Student: The surface in question is on a Mov34/MPN/PAD-1 family protein from an unclassified Chloroflexota bacterium. The binder covers one face of a helix, greasy in the middle and acidic towards one end, plus a nearby loop. The binder is a 76-residue minibinder.
Target sequence: MVGPGPGPGQVPGPAPVVLPAALRDELVAWAHAGYPNEACGIVAGDRGGLDGGSALRFHALANAAASPYRYLIDPGEQLHVMLAIDDADEVVWGIFHSHVRSPAEPSPTDIGLAFYPDALYLICSLADMDAPDVRAWRIVGGEVAEVPLEIG
Starting binder sequence: QEEEEEEVEEIKEEMEEFFERASERVGDRAFEYLIDLFRQVMEQAPFSAFEYRRALRFIRKQFEKAVERARRRRRR

Folding the sequences together gives this model.
Amino acid sequence: MVGPGPGPGQVPGPAPVVLPAALRDELVAWAHAGYPNEACGIVAGDRGGLDGGSALRFHALANAAASPYRYLIDPGEQLHVMLAIDDADEVVWGIFHSHVRSPAEPSPTDIGLAFYPDALYLICSLADMDAPDVRAWRIVGGEVAEVPLEIG
Amino acid sequence: QEEEEEEVEEIKEEMEEFFERASERVGDRAFEYLIDLFRQVMEQAPFSAFEYRRALRFIRKQFEKAVERARRRRRR
């Protein structure tokens, strides 16, 4: 007998996800390097972060907006990275950006621009420069749920 | 030089035809976003013919994923 699914009106939270310590360090270093502007990039994996994939490589990208309040990845740069990921037989595992002053939580703009349904959305807050806070989020159809992140 | 320019234009036409057909079949937000990204690249900085061929192969893979997502939606 198969066990019952989640109860009515509830959505189970996403399973915890492992972010390798070396990759977390790369994300934080990139966030620091971008300060006082938002930093951004793409994490490649063997499957999507919400699909149980392993994070394999960080592709740091310049913030074309050059802004402490938002980020923009140049379309040509984005496509080149996506092609490099595909050439490696990898996929987009997660999408990364930093927040300069706000918490590591997606803004309404972040939610509206979340087009990768299988990817984690990783946000590093530098609100405390001495204690960068990296959190991960599922954003699908405007619905937001934090994904517990384990540093491995 | 002129031969590569013709080849690039042929690939762009092939891509746009593919985008139109594929978009009508699946209605997938992730795929639509990717199509828009490709259109922006085609208007801004030209890729070589080789790079466009890589891009075309990539976008076809993404279409297959979009088809799979659409099939899951129809089932639930």
Which residues meet there?

Tutor: On the target, the helix offers Pro75, Gln78, Leu79, His80, Met82, Leu83, Asp86 and Asp87, and the loop offers Phe115 to Ala119. The binder answers with its second and third helices. Leu34, Leu37, Phe38, Val41 and Phe47 cover the greasy stretch, while Arg54 and Lys61 form salt bridges with the target's Asp87 and Asp86. Everything here, structures and outcomes alike, is computed; nothing has been measured. Each variant is compared with the incumbent, the best design so far.

Student: The first variant has three edits: glutamine in place of Leu34, arginine in place of Leu37 and proline in place of Phe58. Leu34 touches the target's Met82, Leu37 touches Pro75 and Gln78, and Phe58, on the third helix, covers Met82, Leu83 and Asp86. How does it fare?

Tutor: It scores far below the incumbent, which stays. The model finds no trustworthy placement, so there are no new contacts to read. Two greasy side chains become polar or charged, and proline tends to break helices; any of these could hurt, and the variant cannot separate them.

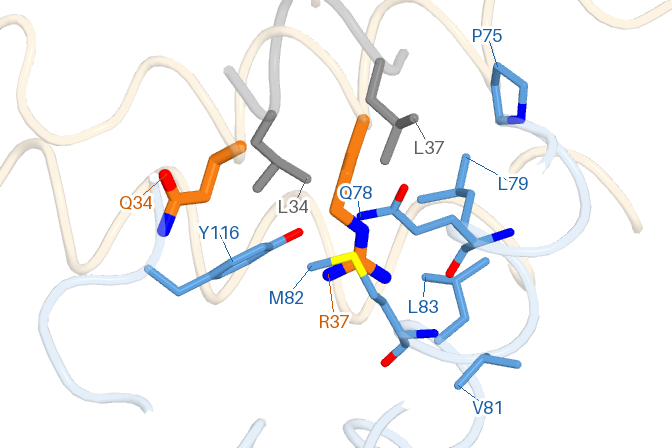
Old side chains in gray, new ones in orange and target residues in blue: glutamine in place of Leu34 and arginine in place of Leu37, laid onto the earlier pose near the target's Gln78, Leu79 and Met82. Only one of the repeated predictions is pictured each time, with dashes for its possible hydrogen bonds; the text goes by what most predictions agree on, which may be fewer bonds.

Student: Next, tryptophan in place of both Phe47 and Phe58. Phe47, in the loop between the helices, rests on the target's Leu79 and His80. Does more aromatic surface help?

Tutor: Predicted affinity is essentially unchanged, and the incumbent stays. Trp47 swaps His80 for Leu83, and Trp58 adds Leu79 to its old contacts, but Leu34 shifts from Met82 to Tyr116. The likely reading is that large aromatic side chains are tolerated at both places, with gains and losses roughly cancelling.

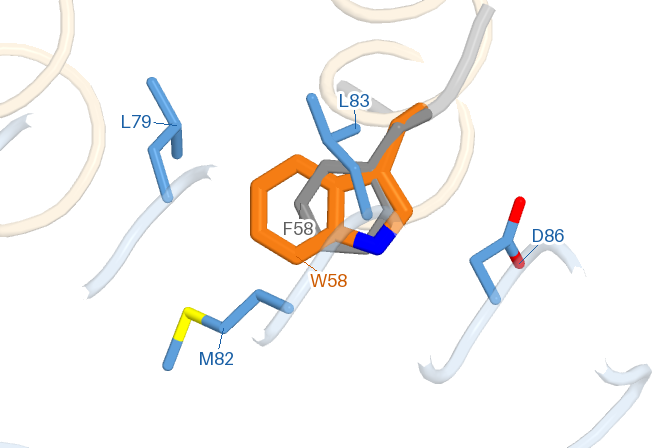
Tryptophan in place of Phe58, beside the target's Leu79, Met82, Leu83 and Asp86.

Student: Then isoleucine in place of Tyr33, glutamate in place of Phe38 and threonine in place of Val41, all on the second helix. Tyr33 hydrogen-bonds to the target's Gln78 and covers Phe115 and Tyr116; Phe38 sits on Leu79, and Val41 on Pro75 and Leu79.

Tutor: The calculation strongly disfavors it, and again no reliable pose emerges. Glutamate puts a charge where the binder met greasy Leu79, which is a plausible cause, though the three edits are not separated.

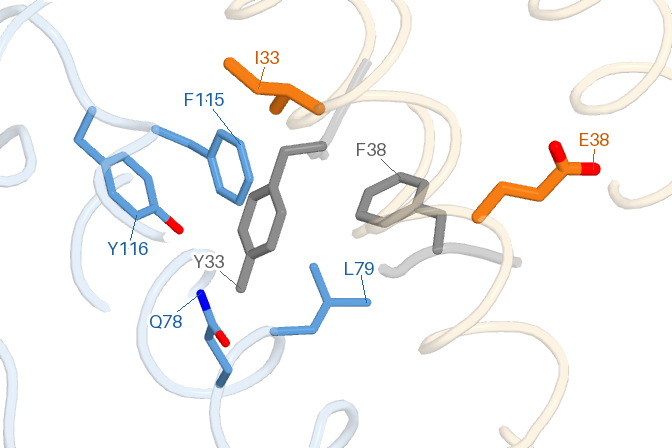
Isoleucine in place of Tyr33 and glutamate in place of Phe38, laid onto the earlier pose near the target's Gln78, Leu79, Phe115 and Tyr116.

Student: What about Val41 alone, with tryptophan in place of it?

Tutor: Computed binding goes down, so valine stays. Trp41 reaches the target's Gly76 and Leu79 but gives up Pro75; Leu34 loses Met82 and Phe47 loses His80. The bulkier side chain probably disturbs its neighbors' fit.

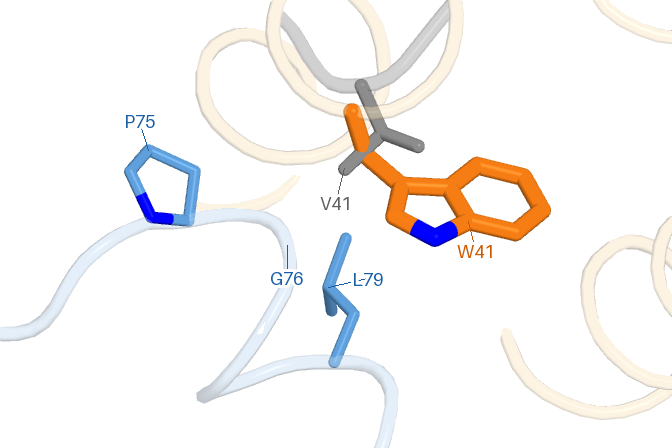
Tryptophan in place of Val41, near the target's Pro75, Gly76 and Leu79.

Student: And leucine in place of Phe58, as a single edit?

Tutor: The two rank about level, and the incumbent is kept. Leu58 holds the same three target residues, Met82, Leu83 and Asp86, and the binder's Arg69 picks up Pro117. Greasy contact seems to matter more here than an aromatic ring.

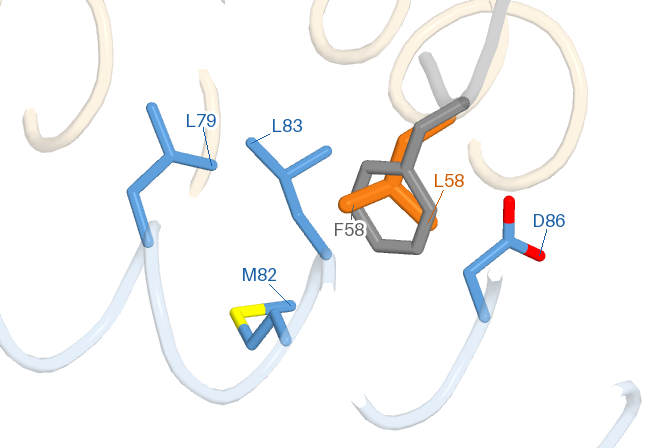
Leucine in place of Phe58, facing the target's Leu79, Met82, Leu83 and Asp86.

Student: Now tryptophan in place of Val41 again, joined by asparagine in place of Phe47, which still rests on Leu79 and His80.

Tutor: This variant scores below the incumbent. Trp41 sits on Gly76 and Leu79 as before, while Asn47 makes no lasting contact with the target. Tryptophan at 41 already ranks lower alone, so the asparagine's share is unclear, though losing a greasy contact is unlikely to help.

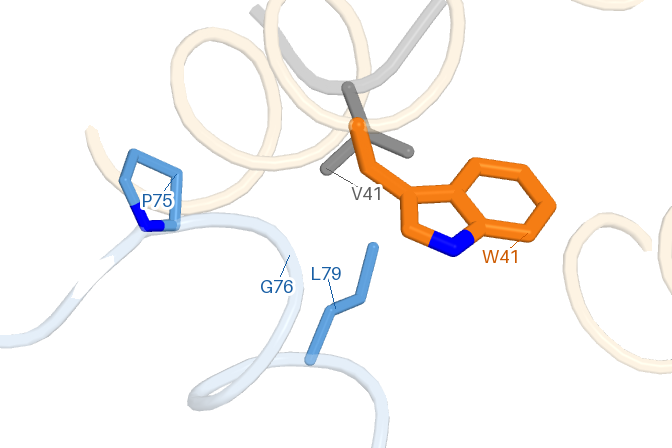
Tryptophan in place of Val41 in the double variant, near the target's Pro75, Gly76 and Leu79.

Student: Suppose lysine takes the place of Leu37, which touches Pro75 and Gln78.

Tutor: Predicted affinity is lower. Lys37 keeps Pro75 but loses Gln78. A charged side chain probably suits this largely greasy patch less well than leucine does, and here the edit stands alone.

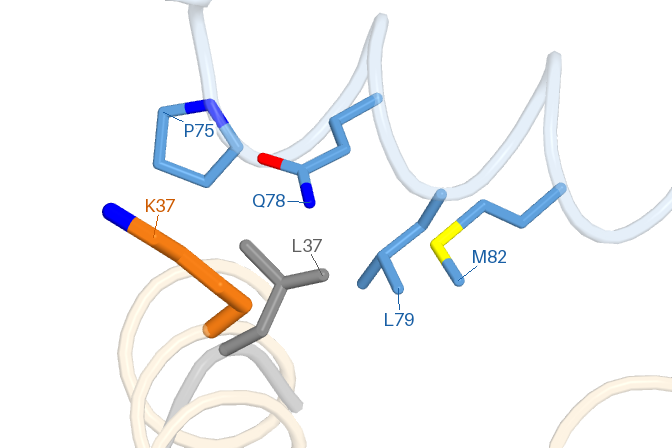
Lysine in place of Leu37, near the target's Pro75, Gln78, Leu79 and Met82.

Student: A triple variant follows: lysine in place of Tyr33, glutamate in place of Gln40 and leucine in place of Phe58. Gln40 touches Pro75 from the second helix.

Tutor: There is no real change, and the incumbent stays. Lys33 keeps Phe115 but drops Tyr116 and the hydrogen bond to Gln78; Glu40 still touches Pro75, and Leu58 holds all its contacts. Together, these edits suggest that Tyr33's extra contacts count for less than they appear to.

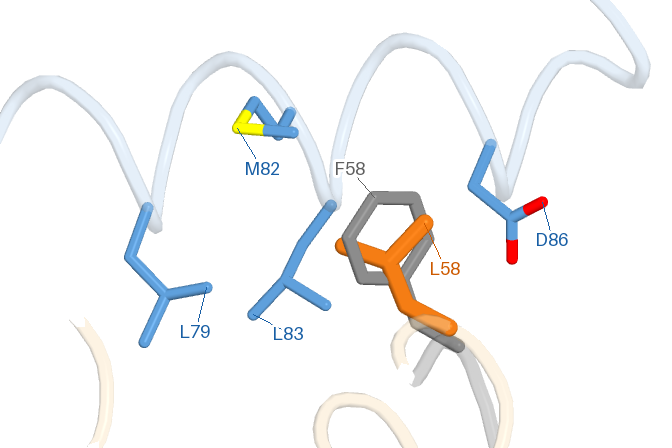
Leucine in place of Phe58 in the triple variant, near the target's Leu79, Met82, Leu83 and Asp86.

Student: Two edits on the third helix come next: serine in place of Glu51 and tryptophan in place of Arg69. Each old residue only grazes the target, Glu51 at His80 and Arg69 at Asp118. Can such light contacts matter?

Tutor: The variant ranks far lower, with no dependable pose. Both edits remove a charge, and Arg69's is opposite to that of the target's Asp118. Which loss weighs more cannot be told from this pair.

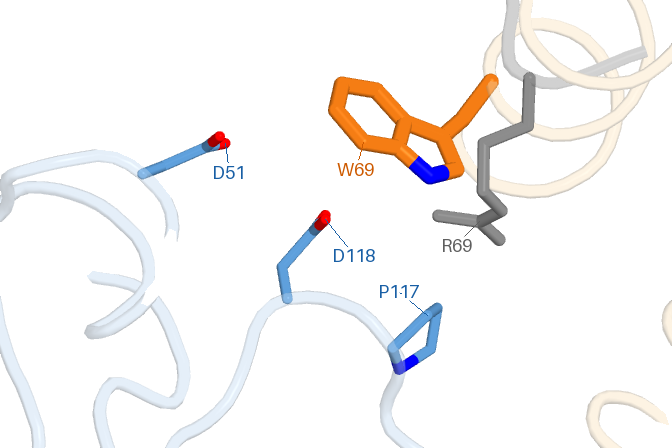
Tryptophan in place of Arg69, laid onto the earlier pose near the target's Asp51, Pro117 and Asp118.

Student: Then glutamate in place of Ala30, which brushes Phe115 and Pro117, and phenylalanine in place of Arg54, which covers Leu83 and pairs with Asp87.

Tutor: Computed binding drops a long way, and the placement cannot be trusted. Phenylalanine cannot form the salt bridge with Asp87, and glutamate brings negative charge towards a loop that contains Asp118. Either could be responsible.

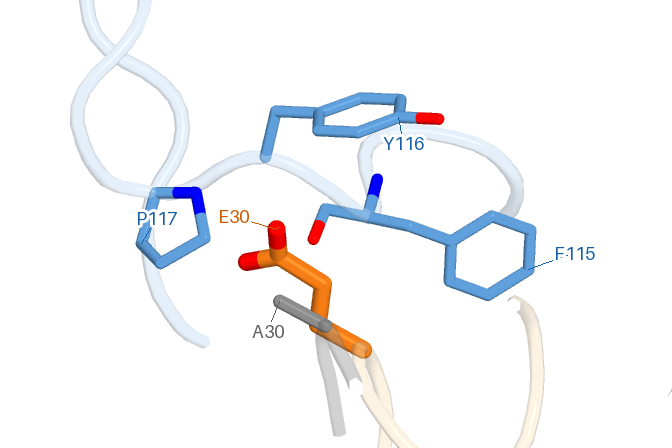
Glutamate in place of Ala30, near the target's Phe115, Tyr116 and Pro117.

Student: Glu51 returns on its own, with histidine in place of it.

Tutor: It falls far below the incumbent. His51 loses its touch on the target's His80 and only grazes Leu83. Serine and histidine both remove glutamate's negative charge, so that charge may be what matters, though such a light contact hardly explains so large a drop.

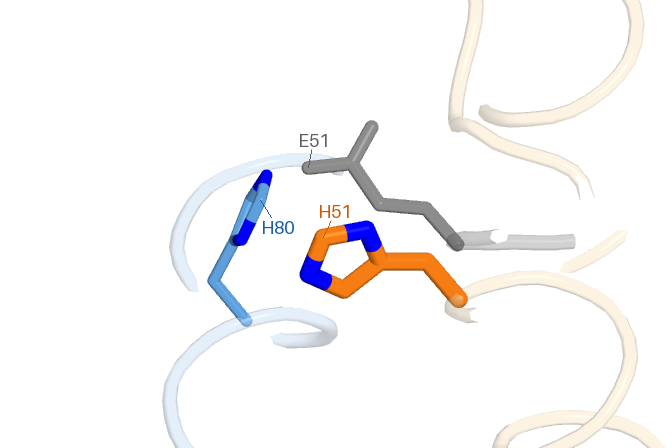
Histidine in place of Glu51, near the target's His80.

Student: Phe47 gets a single edit too: aspartate in place of it.

Tutor: The calculation disfavors it. Asp47 has no steady contact with the target, so the cover over Leu79 and His80 is gone. A short, charged side chain is a poor substitute for a large greasy one there.

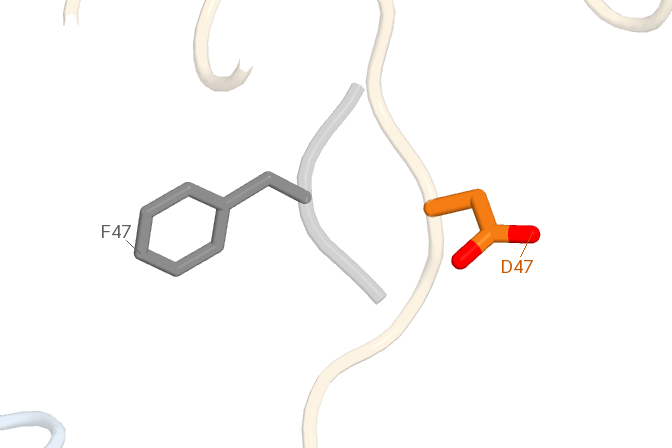
Aspartate in place of Phe47, with the old binder laid onto the new pose and no target residue close enough to be drawn.

Student: Consider alanine in place of Tyr33, together with glutamine in place of Arg76, the binder's last residue, which touches nothing on the target.

Tutor: This one scores above the incumbent and replaces it, so both edits carry forward. Ala33 keeps only Phe115, losing Tyr116 and the hydrogen bond to Gln78. The contacts do not explain the gain, and the two edits cannot be told apart.

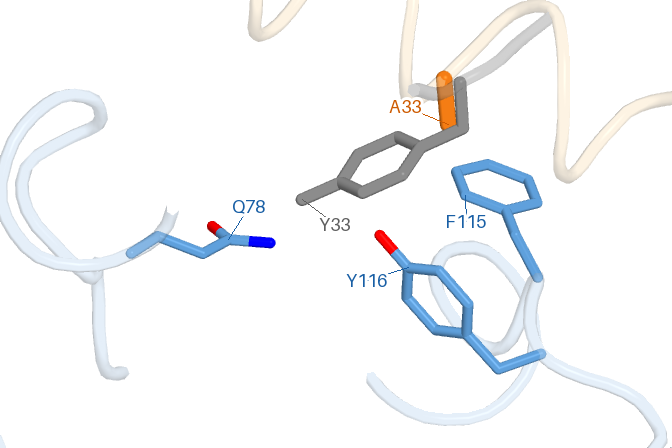
Alanine in place of Tyr33, near the target's Gln78, Phe115 and Tyr116.

Student: From that new incumbent, asparagine replaces Gln40, leucine replaces Val41 and asparagine replaces Ala55. Gln40 touches Pro75, Val41 touches Pro75 and Leu79, and Ala55 sits against Leu83.

Tutor: Predicted affinity is much lower. Leu41 keeps both its contacts, but Asn40 and Asn55 merely graze the target, Phe47 comes away from Leu79 and His80, and Arg54 loses its salt bridge with Asp87. Polar asparagine against Leu83 may contribute, but no single edit can be blamed.

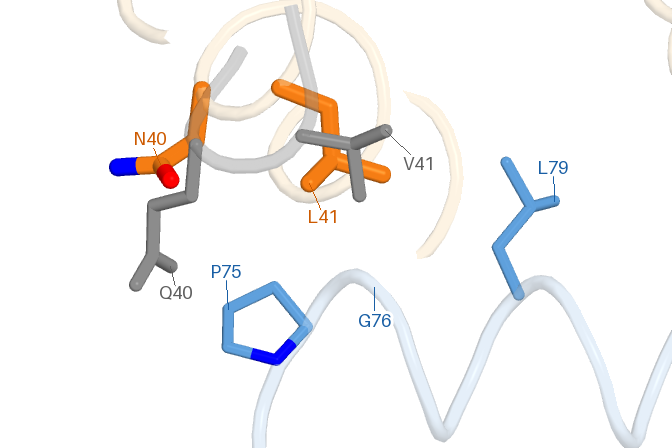
Leucine in place of Val41 and asparagine in place of Gln40, near the target's Pro75, Gly76 and Leu79.

Student: Position 30 again: glutamine in place of Ala30, which brushes Phe115 and Pro117.

Tutor: It ranks higher and becomes the incumbent. Gln30 settles on Tyr116, and Leu34 now reaches Tyr116 as well. A longer, uncharged side chain probably gives more contact with the loop without adding negative charge.

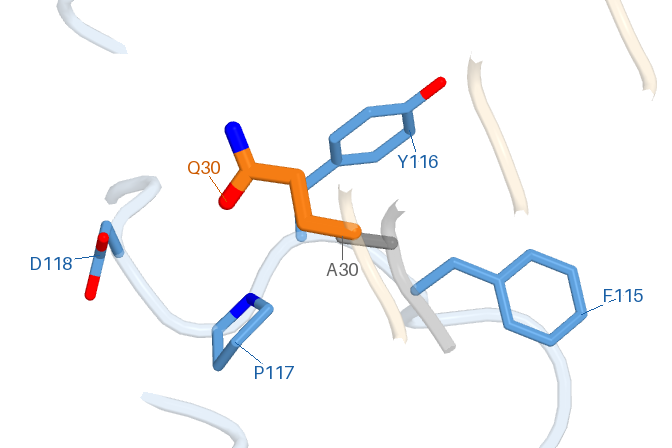
Glutamine in place of Ala30, near the target's Phe115, Tyr116, Pro117 and Asp118.

Student: Now three edits at once: alanine in place of Arg29, serine in place of Ala33 and lysine in place of Arg54. Arg29 and Ala33 both touch Phe115; Arg54 covers Leu83 and pairs with Asp87.

Tutor: The calculation favors it, and all three edits are kept. Ser33 hydrogen-bonds to the backbone of Phe115 and also touches Tyr116, Lys54 keeps the salt bridge, and Gln30 gains a hydrogen bond to the backbone of Asp118. Ala29 only grazes the loop, and the binder's Asp28 now lies near Asp118, a like charge that should be unhelpful. The added polar contacts may outweigh that, but credit is shared.

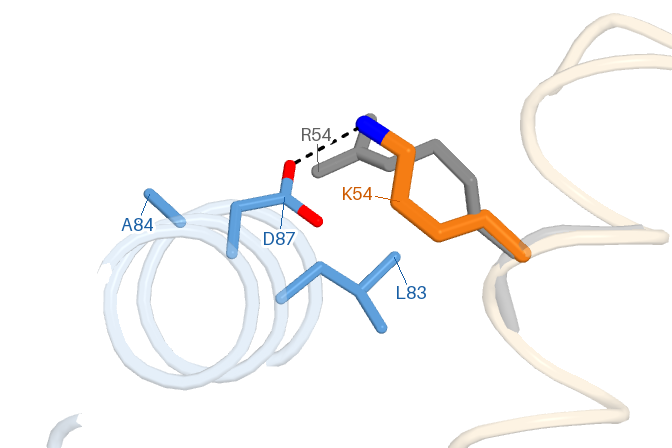
Lysine in place of Arg54, near the target's Leu83, Ala84 and Asp87.

Student: Next, glutamine in place of Phe47, which now covers Gly76, Leu79 and His80, and tyrosine in place of Ala55, which sits on Leu83.

Tutor: Computed binding goes down, and neither edit is kept. Tyr55 adds Leu79, but Gln47 makes no steady contact, and Glu51 loses a hydrogen bond to His80. Loss of the greasy cover at 47 is the likelier reason, though tyrosine's bulk may add to it.

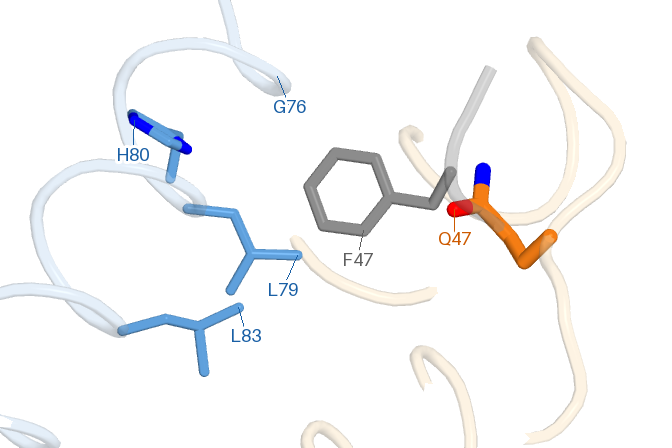
Glutamine in place of Phe47, near the target's Gly76, Leu79, His80 and Leu83.

Student: And isoleucine in place of Phe38, which rests on Leu79, with aspartate in place of Pro46, a loop residue that touches nothing?

Tutor: The pair scores above the incumbent and is adopted. Ile38 still covers Leu79, Leu37 now reaches Leu79 too, and Lys61 adds contact with Asp86. A smaller greasy side chain may let its neighbors settle closer, but Asp46 could also contribute without touching the target.

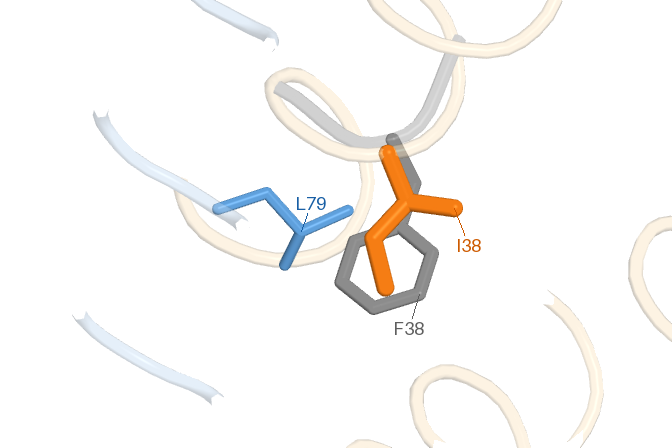
Isoleucine in place of Phe38, near the target's Leu79.

Student: Which design comes out on top overall?

Tutor: This last variant does, and it is predicted to rank far above the start. It carries Ala29, Gln30, Ser33, Ile38, Asp46, Lys54 and Gln76.
Final binder sequence: QEEEEEEVEEIKEEMEEFFERASERVGDAQFESLIDLIRQVMEQADFSAFEYRKALRFIRKQFEKAVERARRRRRQ

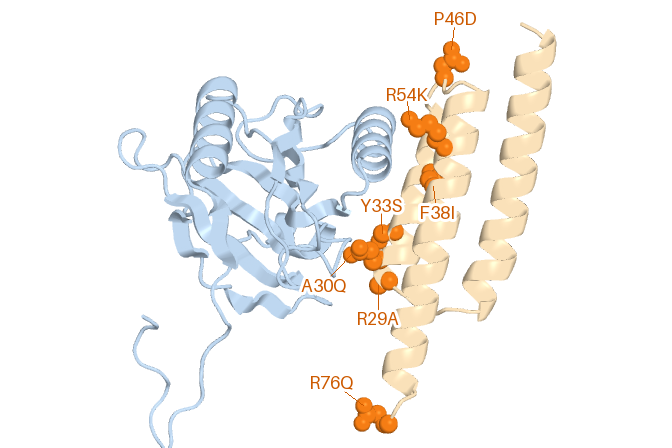
The whole final complex, with the target in pale blue, the binder in pale orange and the side chains that differ from the start as orange spheres.

Student: So what does this target want from a binder?

Tutor: The predictions favor a greasy core over the target's Leu79 and its neighbors. Leucine suits position 37, where lysine alone ranks lower. Valine suits 41, where tryptophan alone also ranks lower. Position 47 wants a large aromatic side chain: aspartate alone hurts, and the variants with asparagine or glutamine there rank lower too. Position 38 takes phenylalanine or isoleucine, while glutamate appears only in a failing triple. Position 58 accepts phenylalanine or leucine equally, and probably tryptophan; proline is best avoided in the helix.

Around that core, charge and size matter. A positive side chain at 54 can pair with the target's Asp87, and Lys61, never edited, pairs with Asp86. Glutamate at 51 looks worth keeping, for reasons the contacts only partly show. Alanine at 55 seems safest, since both larger replacements came in losing combinations. Facing the loop, glutamine at 30 is favored on its own, and a small residue at 33, alanine or serine, appears in winning combinations. Extra negative charge near Asp118 is best avoided, although that advice rests on chemistry more than on any isolated edit.